Designing a nanobody against a Protofrankia oxidoreductase

A lone arginine stands out at the site considered here, on an LLM class flavin-dependent oxidoreductase from Protofrankia. It shares a loop with two histidines, between a short strand and a helix of acidic and hydrophobic residues.

Target sequence: MTSAPLAGGYPADSRPFRLGFLSHVHGAGRSARTVYRDLVEFFVAAEELGFDGGFVAQHHLRQDYGRLPSPLVLLAAVAERTSRIELGTAVVTLPLEDPLRLAEDAAVLDELSGGRVQLGLGSGGANLDAFAAFGRDIERGRELFVDAVRTVDGILRGGRPRAPAQRPAGGLSLNPPASGLANRIWQATSSADGAQLAASLGHGLMLGSAVHDPRAPCSARSPRRT

The binder is a 116-residue nanobody with three recognition loops, CDR1 to CDR3.

Starting sequence: EVQLVESGGGLVQAGGSLRLSCAASGSFSSPNIMGWYRQAPGKQRVVVASISNGGITKYSNSVKGRFTISRDNAKNTVYLQMNSLKPEDTAVYYCWLLDIDGGSYWGQGTQVTVSS

Modelled complex:
């Protein structure tokens, strides 16, 4: 047992979350333009109220799950309207992403926001329709997630992207450099194996009930024992 | 079809008190932020106070210490207790609600007039 999930992924002078929120970005019956615009305004108002972080979910191709397929794009608009609130994903559906493209977008957002990105990564669970549409095998979702999270972590720490061919002169490097972002990765998991993977990489944990009562401190909690 | 209905405005002498109420009804998401803006004649609408479902509050500097915002989550009602009123508090006061799913809603406003 480690005391480290909140401490292990943060700089020495870290800002553990005290207050946060999660939006699944539903907005049924309203236009996408209105929903996205008003969600940006929610972040602005939450920052004014002293919230430490806001998180948005990622969903594809089914509005009944949620209406935001590109959380980093939405958060870029939020970054330009805010100055302090942490900008989080809960979570990127990592098996549906190209790990290098994800790392690039997250690094750009981290630069745009002045280091406020909190990168939550998850396997995407039960979304059969999205996996099929992306040409991915949901039965391999865990395996895809493990490979991808290790790849993203390595890239963000200055490692080389996976490539099929050798280069004779100098290595590839992430542009922009992702100074510090690897220390702000969170994994969504409820399994002991998932918790061990997160610990081994120095990542934080997002537990199954990520939405907190606004009156309670925002903190990591152990998975439910059963 | 979300409706915000304000009440409690009126005319009061300087140094007096008023209490505003705003009841929200219809389909909106929780958690949400409720609050009050005001618009003085010839001025832009500005924030007065806001409150989260959990009771975290923020006040503009011009009302801090004199106004108290509160809410009853079961009734979806927000209140503004306004004490030590000044002529510069004269404005139309608007209730607003901003929900976690991006819904943004306004009341029609209630007039507060503070005479010297």
């Amino acid at each position: 047992m480690t005391s480290a999930p909140l401490a292990g992924g943060y700089p020495a002078d870290s800002r553990p979350f005290r207050l946060g929120f999660l939006s699944h970005v539903h907005g049924a019956g309203r236009s996408a333009r209105t929903v996205y615009r008003d969600l940006v305004e929610f972040f602005v108002a939450a920052e004014e109220l002293g919230f430490d972080g806001g998180f948005v979910a990622q969903h594809h191709l089914r509005q009944d799950y949620g209406r935001l397929p590109s959380p980093l794009v939405l958060l870029a608009a939020v970054a330009e309207r805010t100055s302090r609130i942490e900008l989080g994903t809960a979570v990127v559906t990592l098996p549906l992403e190209d790990p290098l493209r994800l790392a690039e977008d997250a690094a750009v957002l981290d630069e745009l926001s002045g280091g406020r990105v909190q990168l939550g990564l998850g396997s995407g669970g039960a979304n059969l329709d999205a996996f099929a549409a992306f040409g991915r095998d949901i039965e391999r979702g865990r395996e895809l997630f493990v490979d991808a999270v290790r790849t993203v972590d390595g890239i963000l720490r200055g490692g080389r992207p996976r490539a099929p061919a050798q280069r004779p002169a100098g290595g590839l490097s992430l542009n922009p450099p992702a100074s510090g972002l690897a220390n702000r990765i969170w994994q969504a998991t409820s399994s002991a194996d998932g918790a061990q993977l997160a610990a081994s990489l120095g990542h934080g944990l997002m537990l199954g009930s990520a939405v907190h009562d606004p009156r309670a401190p925002c903190s990591a909690r152990s998975p439910r024992r059963t | 079809e979300v409706q915000l209905v304000e009440s409690g405005g009126g005319l009061v002498q300087a140094g007096g008190s008023l209490r505003l109420s705003c009841a929200a009804s219809g389909s909106f998401s929780s958690p949400n932020i409720m609050g009050w803006y005001r618009q003085a004649p010839g001025k832009q609408r500005v924030v007065v106070a806001s409150i989260s479902n959990g009771g975290i509050t923020k006040y503009s500097n011009s009302v801090k210490g004199r106004f108290t915002i509160s809410r009853d989550n079961a009734k979806n009602t927000v209140y503004l207790q306004m004490n030590s009123l000044k002529p510069e508090d004269t404005a139309v006061y608007y209730c607003w609600l901003l929900d976690i799913d991006g819904g943004s809603y306004w009341g029609q406003g209630t007039q507060v007039t503070v005479s010297s």

Residues are numbered sequentially along each chain, not by an antibody scheme. Every structure and every effect on binding here is computed rather than measured.

Design 1. Problem: Say whether S104R, in CDR3, hurts or helps predicted binding. Solution: It hurts. The model cannot place the nanobody reliably with either serine or arginine here, so no contact explains the drop. The starting design remains the current lead.

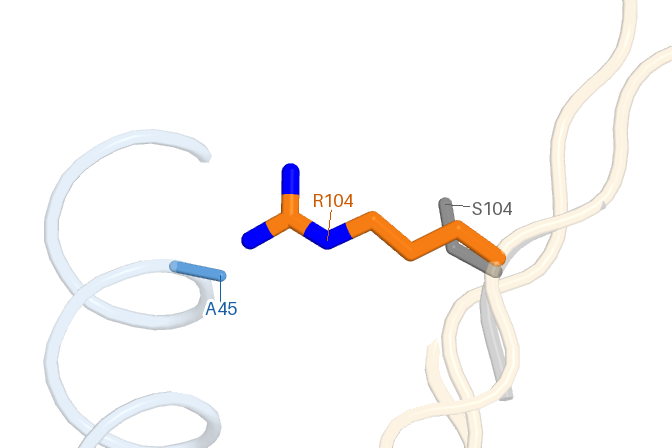
S104R near target A45, with the old binder laid onto the new pose, the old side chain gray, the new one orange and the target's residues blue. These views use one predicted model apiece and draw its polar contacts as dashes; the discussion ignores those that don't recur across predictions.

Design 2. Problem: Would you expect G102S, in CDR3, to leave the target bound more firmly than the current lead does? Solution: Yes, far more firmly, by prediction. A previously uncertain placement becomes a defined one, with a backbone hydrogen bond between S102 and target R30. Serine allows fewer backbone shapes than glycine, so it may steady the loop. G102S is kept.

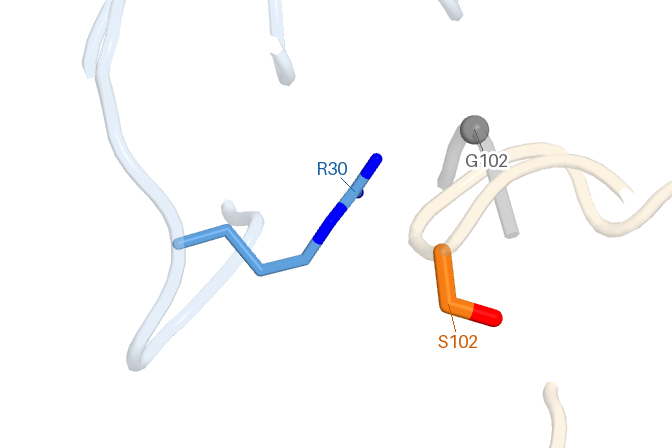
G102S beside target R30, with the old binder laid onto the new pose.

Design 3. Problem: Does I56L, in CDR2, hurt modelled binding? Solution: No, it helps. Isoleucine rests against target L19; leucine, in a shifted pose, also reaches target L49 and F51. Branching one carbon farther from the backbone may fit this hydrophobic patch better. I56L joins the current lead.

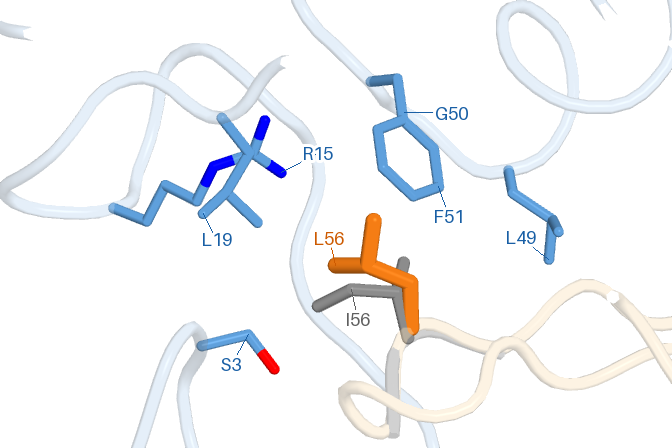
I56L among target L19, L49 and F51, with the old binder laid onto the new pose.

Design 4. Problem: Does G55L, in CDR2, enhance predicted binding? Solution: No, it is about the same. Glycine has no lasting target contact, while leucine forms a main-chain hydrogen bond with the backbone of target Y10 as the pose shifts. An added contact need not bring a net gain. G55 stays.

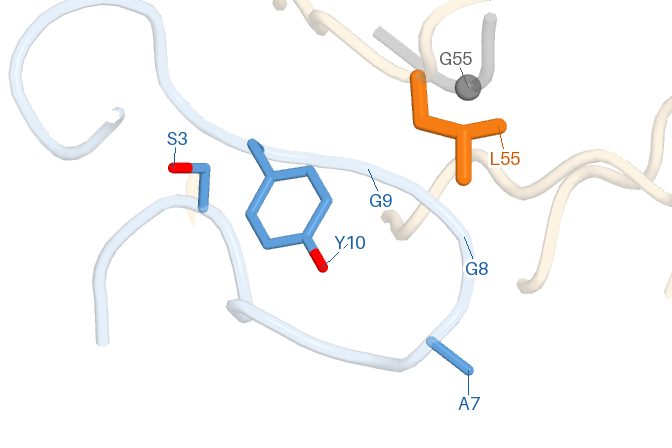
G55L near target S3 and A7 through Y10.

Design 5. Problem: Is the prediction for Y59F, in CDR2, better, worse or a tie? Solution: A tie. The pose moves, but neither ring steadily touches the target, which probably makes the hydroxyl dispensable. The current lead stands.

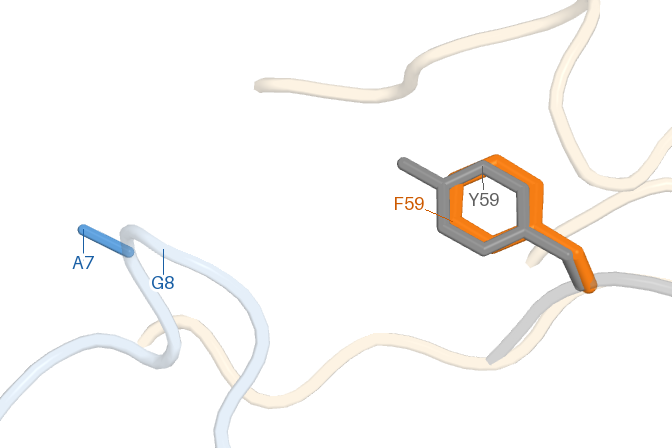
Y59F with target A7 and G8.

Design 6. Problem: Say whether Y59R, at the same position, hurts or helps computed binding. Solution: Neither. Arginine brings length and positive charge, yet finds no regular partner either. This position seems to lie outside the working interface, and Y59 stays.

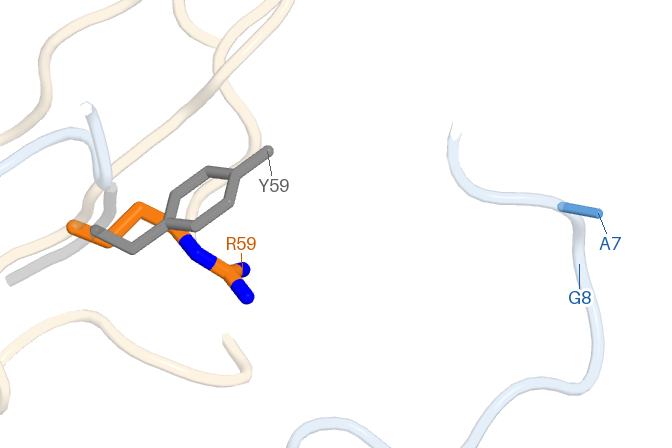
Y59R with target A7 and G8.

Design 7. Problem: Do you think S52T and K58N, together in CDR2, leave the target bound more firmly? Solution: No, less firmly, in the model. Serine lies against target F51, and threonine adds target L49. Lysine's contact with target E48 gives way to asparagine's with target L49, and the pose shifts. Losing a positive charge near glutamate could be costly, as could crowding by threonine, but the two effects cannot be separated. Both mutations are dropped.

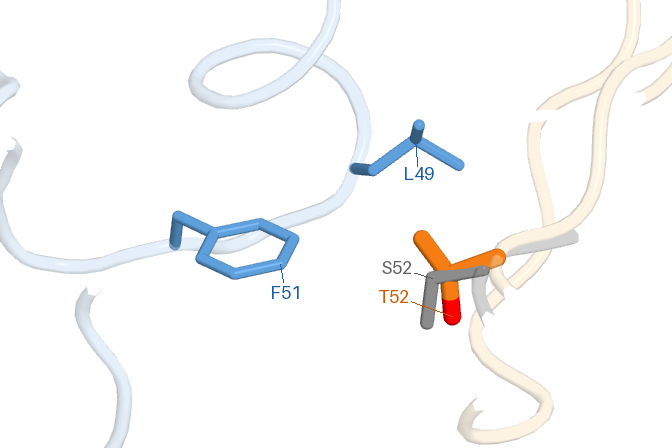
S52T beside target L49 and F51.

Design 8. Problem: Does G54D, in CDR2, hurt predicted binding? Solution: No, it is essentially unchanged. Glycine has no stable contact, whereas aspartate meets target L19, and the altered pose brings binder L56 against target G50. A carboxylate probably gains little from a hydrophobic neighbour. The current lead is retained.

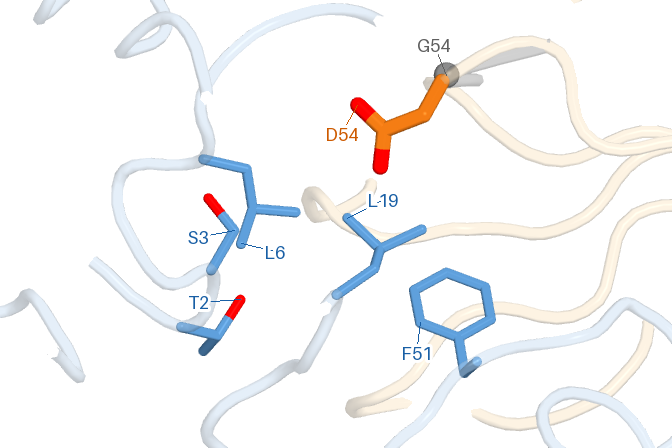
G54D near target L6, L19 and F51.

Design 9. Problem: Does S104Y, in CDR3, enhance modelled binding? Solution: Yes, it does. Serine lacks a steady partner, but tyrosine makes a backbone hydrogen bond with target D38. As the pose adjusts, binder I33 meets target A46 and binder L98 meets target E41, suggesting better seating along the helix. Arginine fared worse here, though in a binder with no settled placement. S104Y is carried forward.

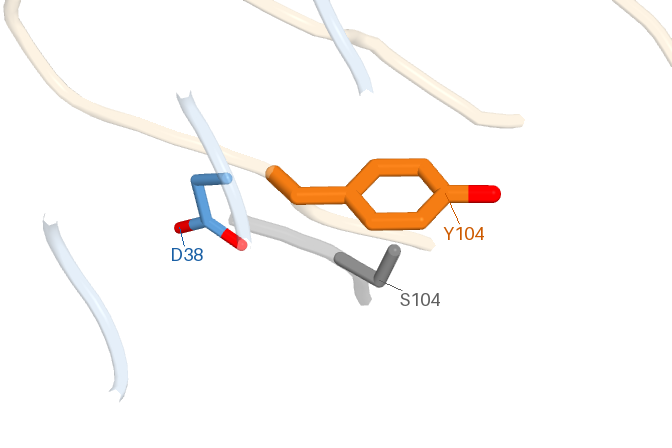
S104Y beside target D38.

Design 10. Problem: Tag the prediction for D101E, in CDR3, as better, worse or a tie. Solution: Better. Aspartate has a backbone hydrogen bond with target R30, whereas glutamate only grazes target S23, H24, H26 and G27. The extra methylene may carry the charge toward these polar residues, though such light contacts do not fully explain the gain. D101E is kept.

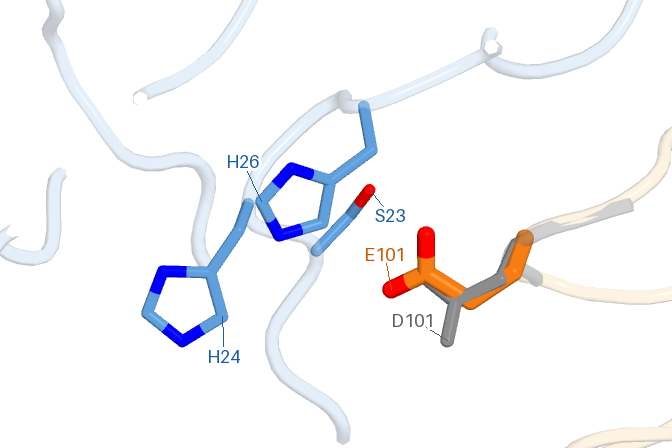
D101E with target S23, H24 and H26.

Design 11. Problem: Say whether G54D in CDR2, combined with I100V in CDR3, hurts or helps predicted binding. Solution: It helps. Valine keeps isoleucine's packing against target F21, S23 and F42 and adds a backbone hydrogen bond with that serine. Aspartate just brushes target L19, where glycine had no steady contact, and binder E1 gains a salt bridge to target R30. The earlier tie for G54D points toward valine, but neither mutation is tested alone on this lead. Both are kept.

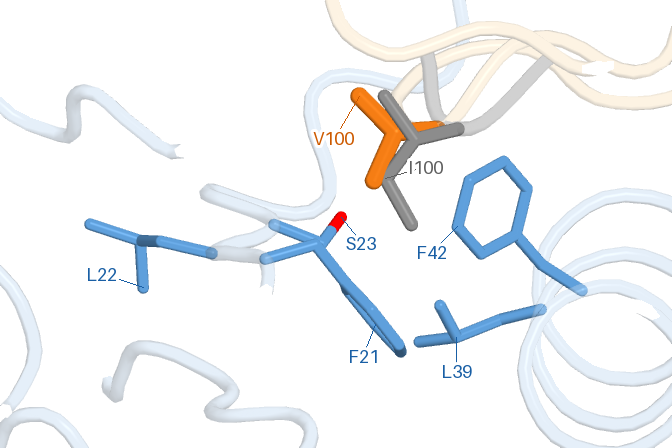
I100V among target F21, S23, L39 and F42.

Design 12. Problem: I'm curious whether you expect G26V, in CDR1, to leave the target bound more firmly. Solution: No, the predicted hold is far weaker. Neither residue steadily contacts the target, yet the pose shifts, parting binder E1, P31 and I33 from target R30, F42 and A46, respectively. Glycine may permit a loop shape that valine cannot adopt. G26 stays.

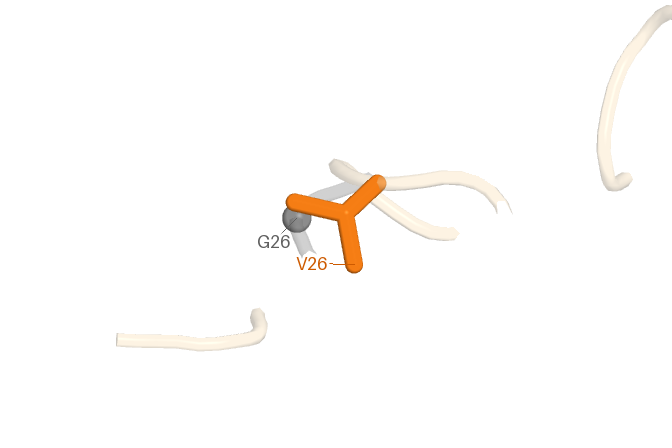
G26V, with the old binder laid onto the new pose and no target residue close enough to draw.

Design 13. Problem: Do F28E and I33L, together in CDR1, hurt computed binding? Solution: Yes, severely. In the current lead, I33 nestles against target F42, A45, A46 and L49, while F28 has no consistent target contact. The variant cannot be placed reliably at all. Leucine may fit the helix poorly, or glutamate may disrupt a loop that phenylalanine supports; the pair leaves this open. Both are dropped.

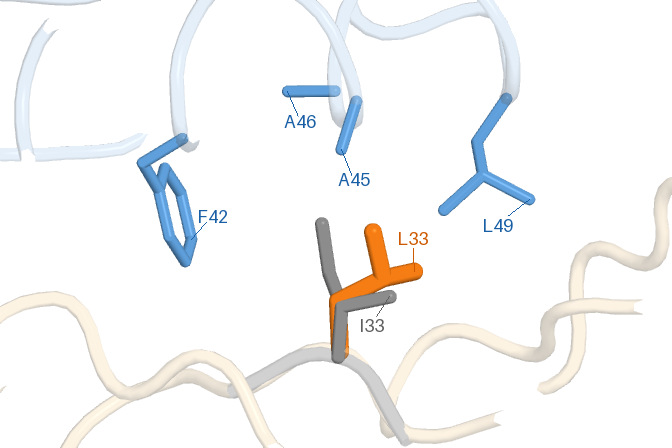
I33L with target F42, A45, A46 and L49, the variant laid onto the earlier design's pose.

Design 14. Problem: Does S30I, in the binder's CDR1, enhance predicted binding? Solution: No, it is about unaltered. Serine has no lasting partner; isoleucine leans on target R224 and T226, with a backbone-to-backbone hydrogen bond to the former. Binder E1 loses its salt bridge to target R30 and binder Y104 its packing against target D38, so gains and losses may cancel. Serine stays.

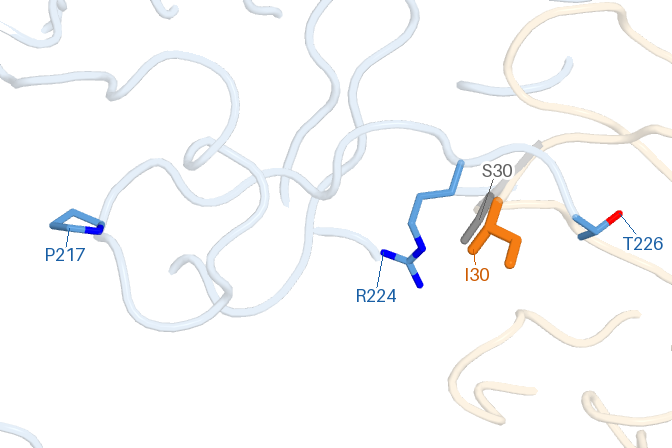
S30I near target P217, R224 and T226.

Design 15. Problem: How would you tag the prediction for D54E with L56I, both in CDR2: better, worse or tie? Solution: Tie. Glutamate presses against target L19, which aspartate only skims, while isoleucine gives up leucine's contact there and keeps target L49. Target F51 gains binder P31 but loses binder S52, and binder E1's salt bridge disappears. Since leucine outperformed isoleucine earlier, glutamate may be compensating. Neither mutation is kept.

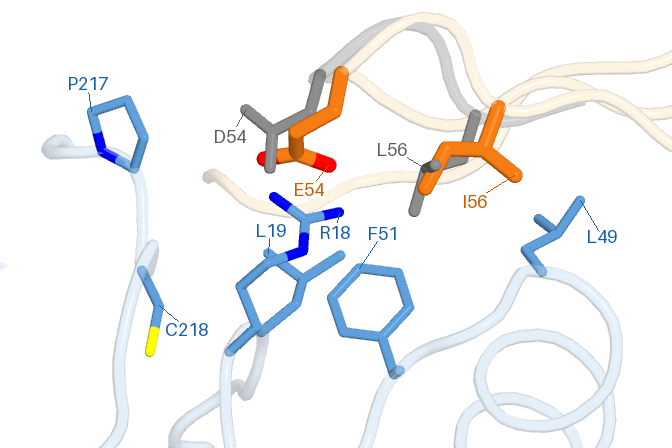
L56I and D54E near target R18, L19, L49 and F51.

The best is design 11, carrying G54D, I56L, I100V, D101E, G102S and S104Y. It is predicted to bind far better than the start, with a confidently modelled interface.

Final sequence: EVQLVESGGGLVQAGGSLRLSCAASGSFSSPNIMGWYRQAPGKQRVVVASISNDGLTKYSNSVKGRFTISRDNAKNTVYLQMNSLKPEDTAVYYCWLLDVESGYYWGQGTQVTVSS

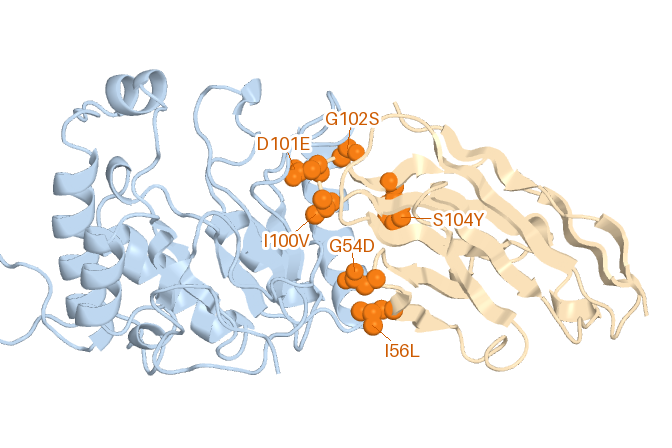
The final complex, with the target pale blue, the binder pale orange and side chains that differ from the start as orange spheres.

What, then, does this target want? The predictions favor a hydrophobic centre: binder V100 and P31 against target F21 and F42, binder I33 and L98 along the helix, and leucine at binder position 56 against target L19 and L49, with the small binder S52 beside target F51.

Around that centre, they favor polar contacts from CDR3. In the final model, binder E101 hydrogen-bonds to target S23, H24 and H26 and to the backbone from target H24 through G27. Serine is preferred over glycine at binder position 102, beside target R30, and tyrosine at 104, against target D38 and E41. The salt bridge from framework E1 seems less essential, since two designs lose it and still tie.

The predictions tolerate the mutations tried at binder positions 30, 54, 55 and 59. They argue against valine in place of binder G26, against the pairs F28E with I33L and S52T with K58N, and, in the starting binder at least, against arginine at 104.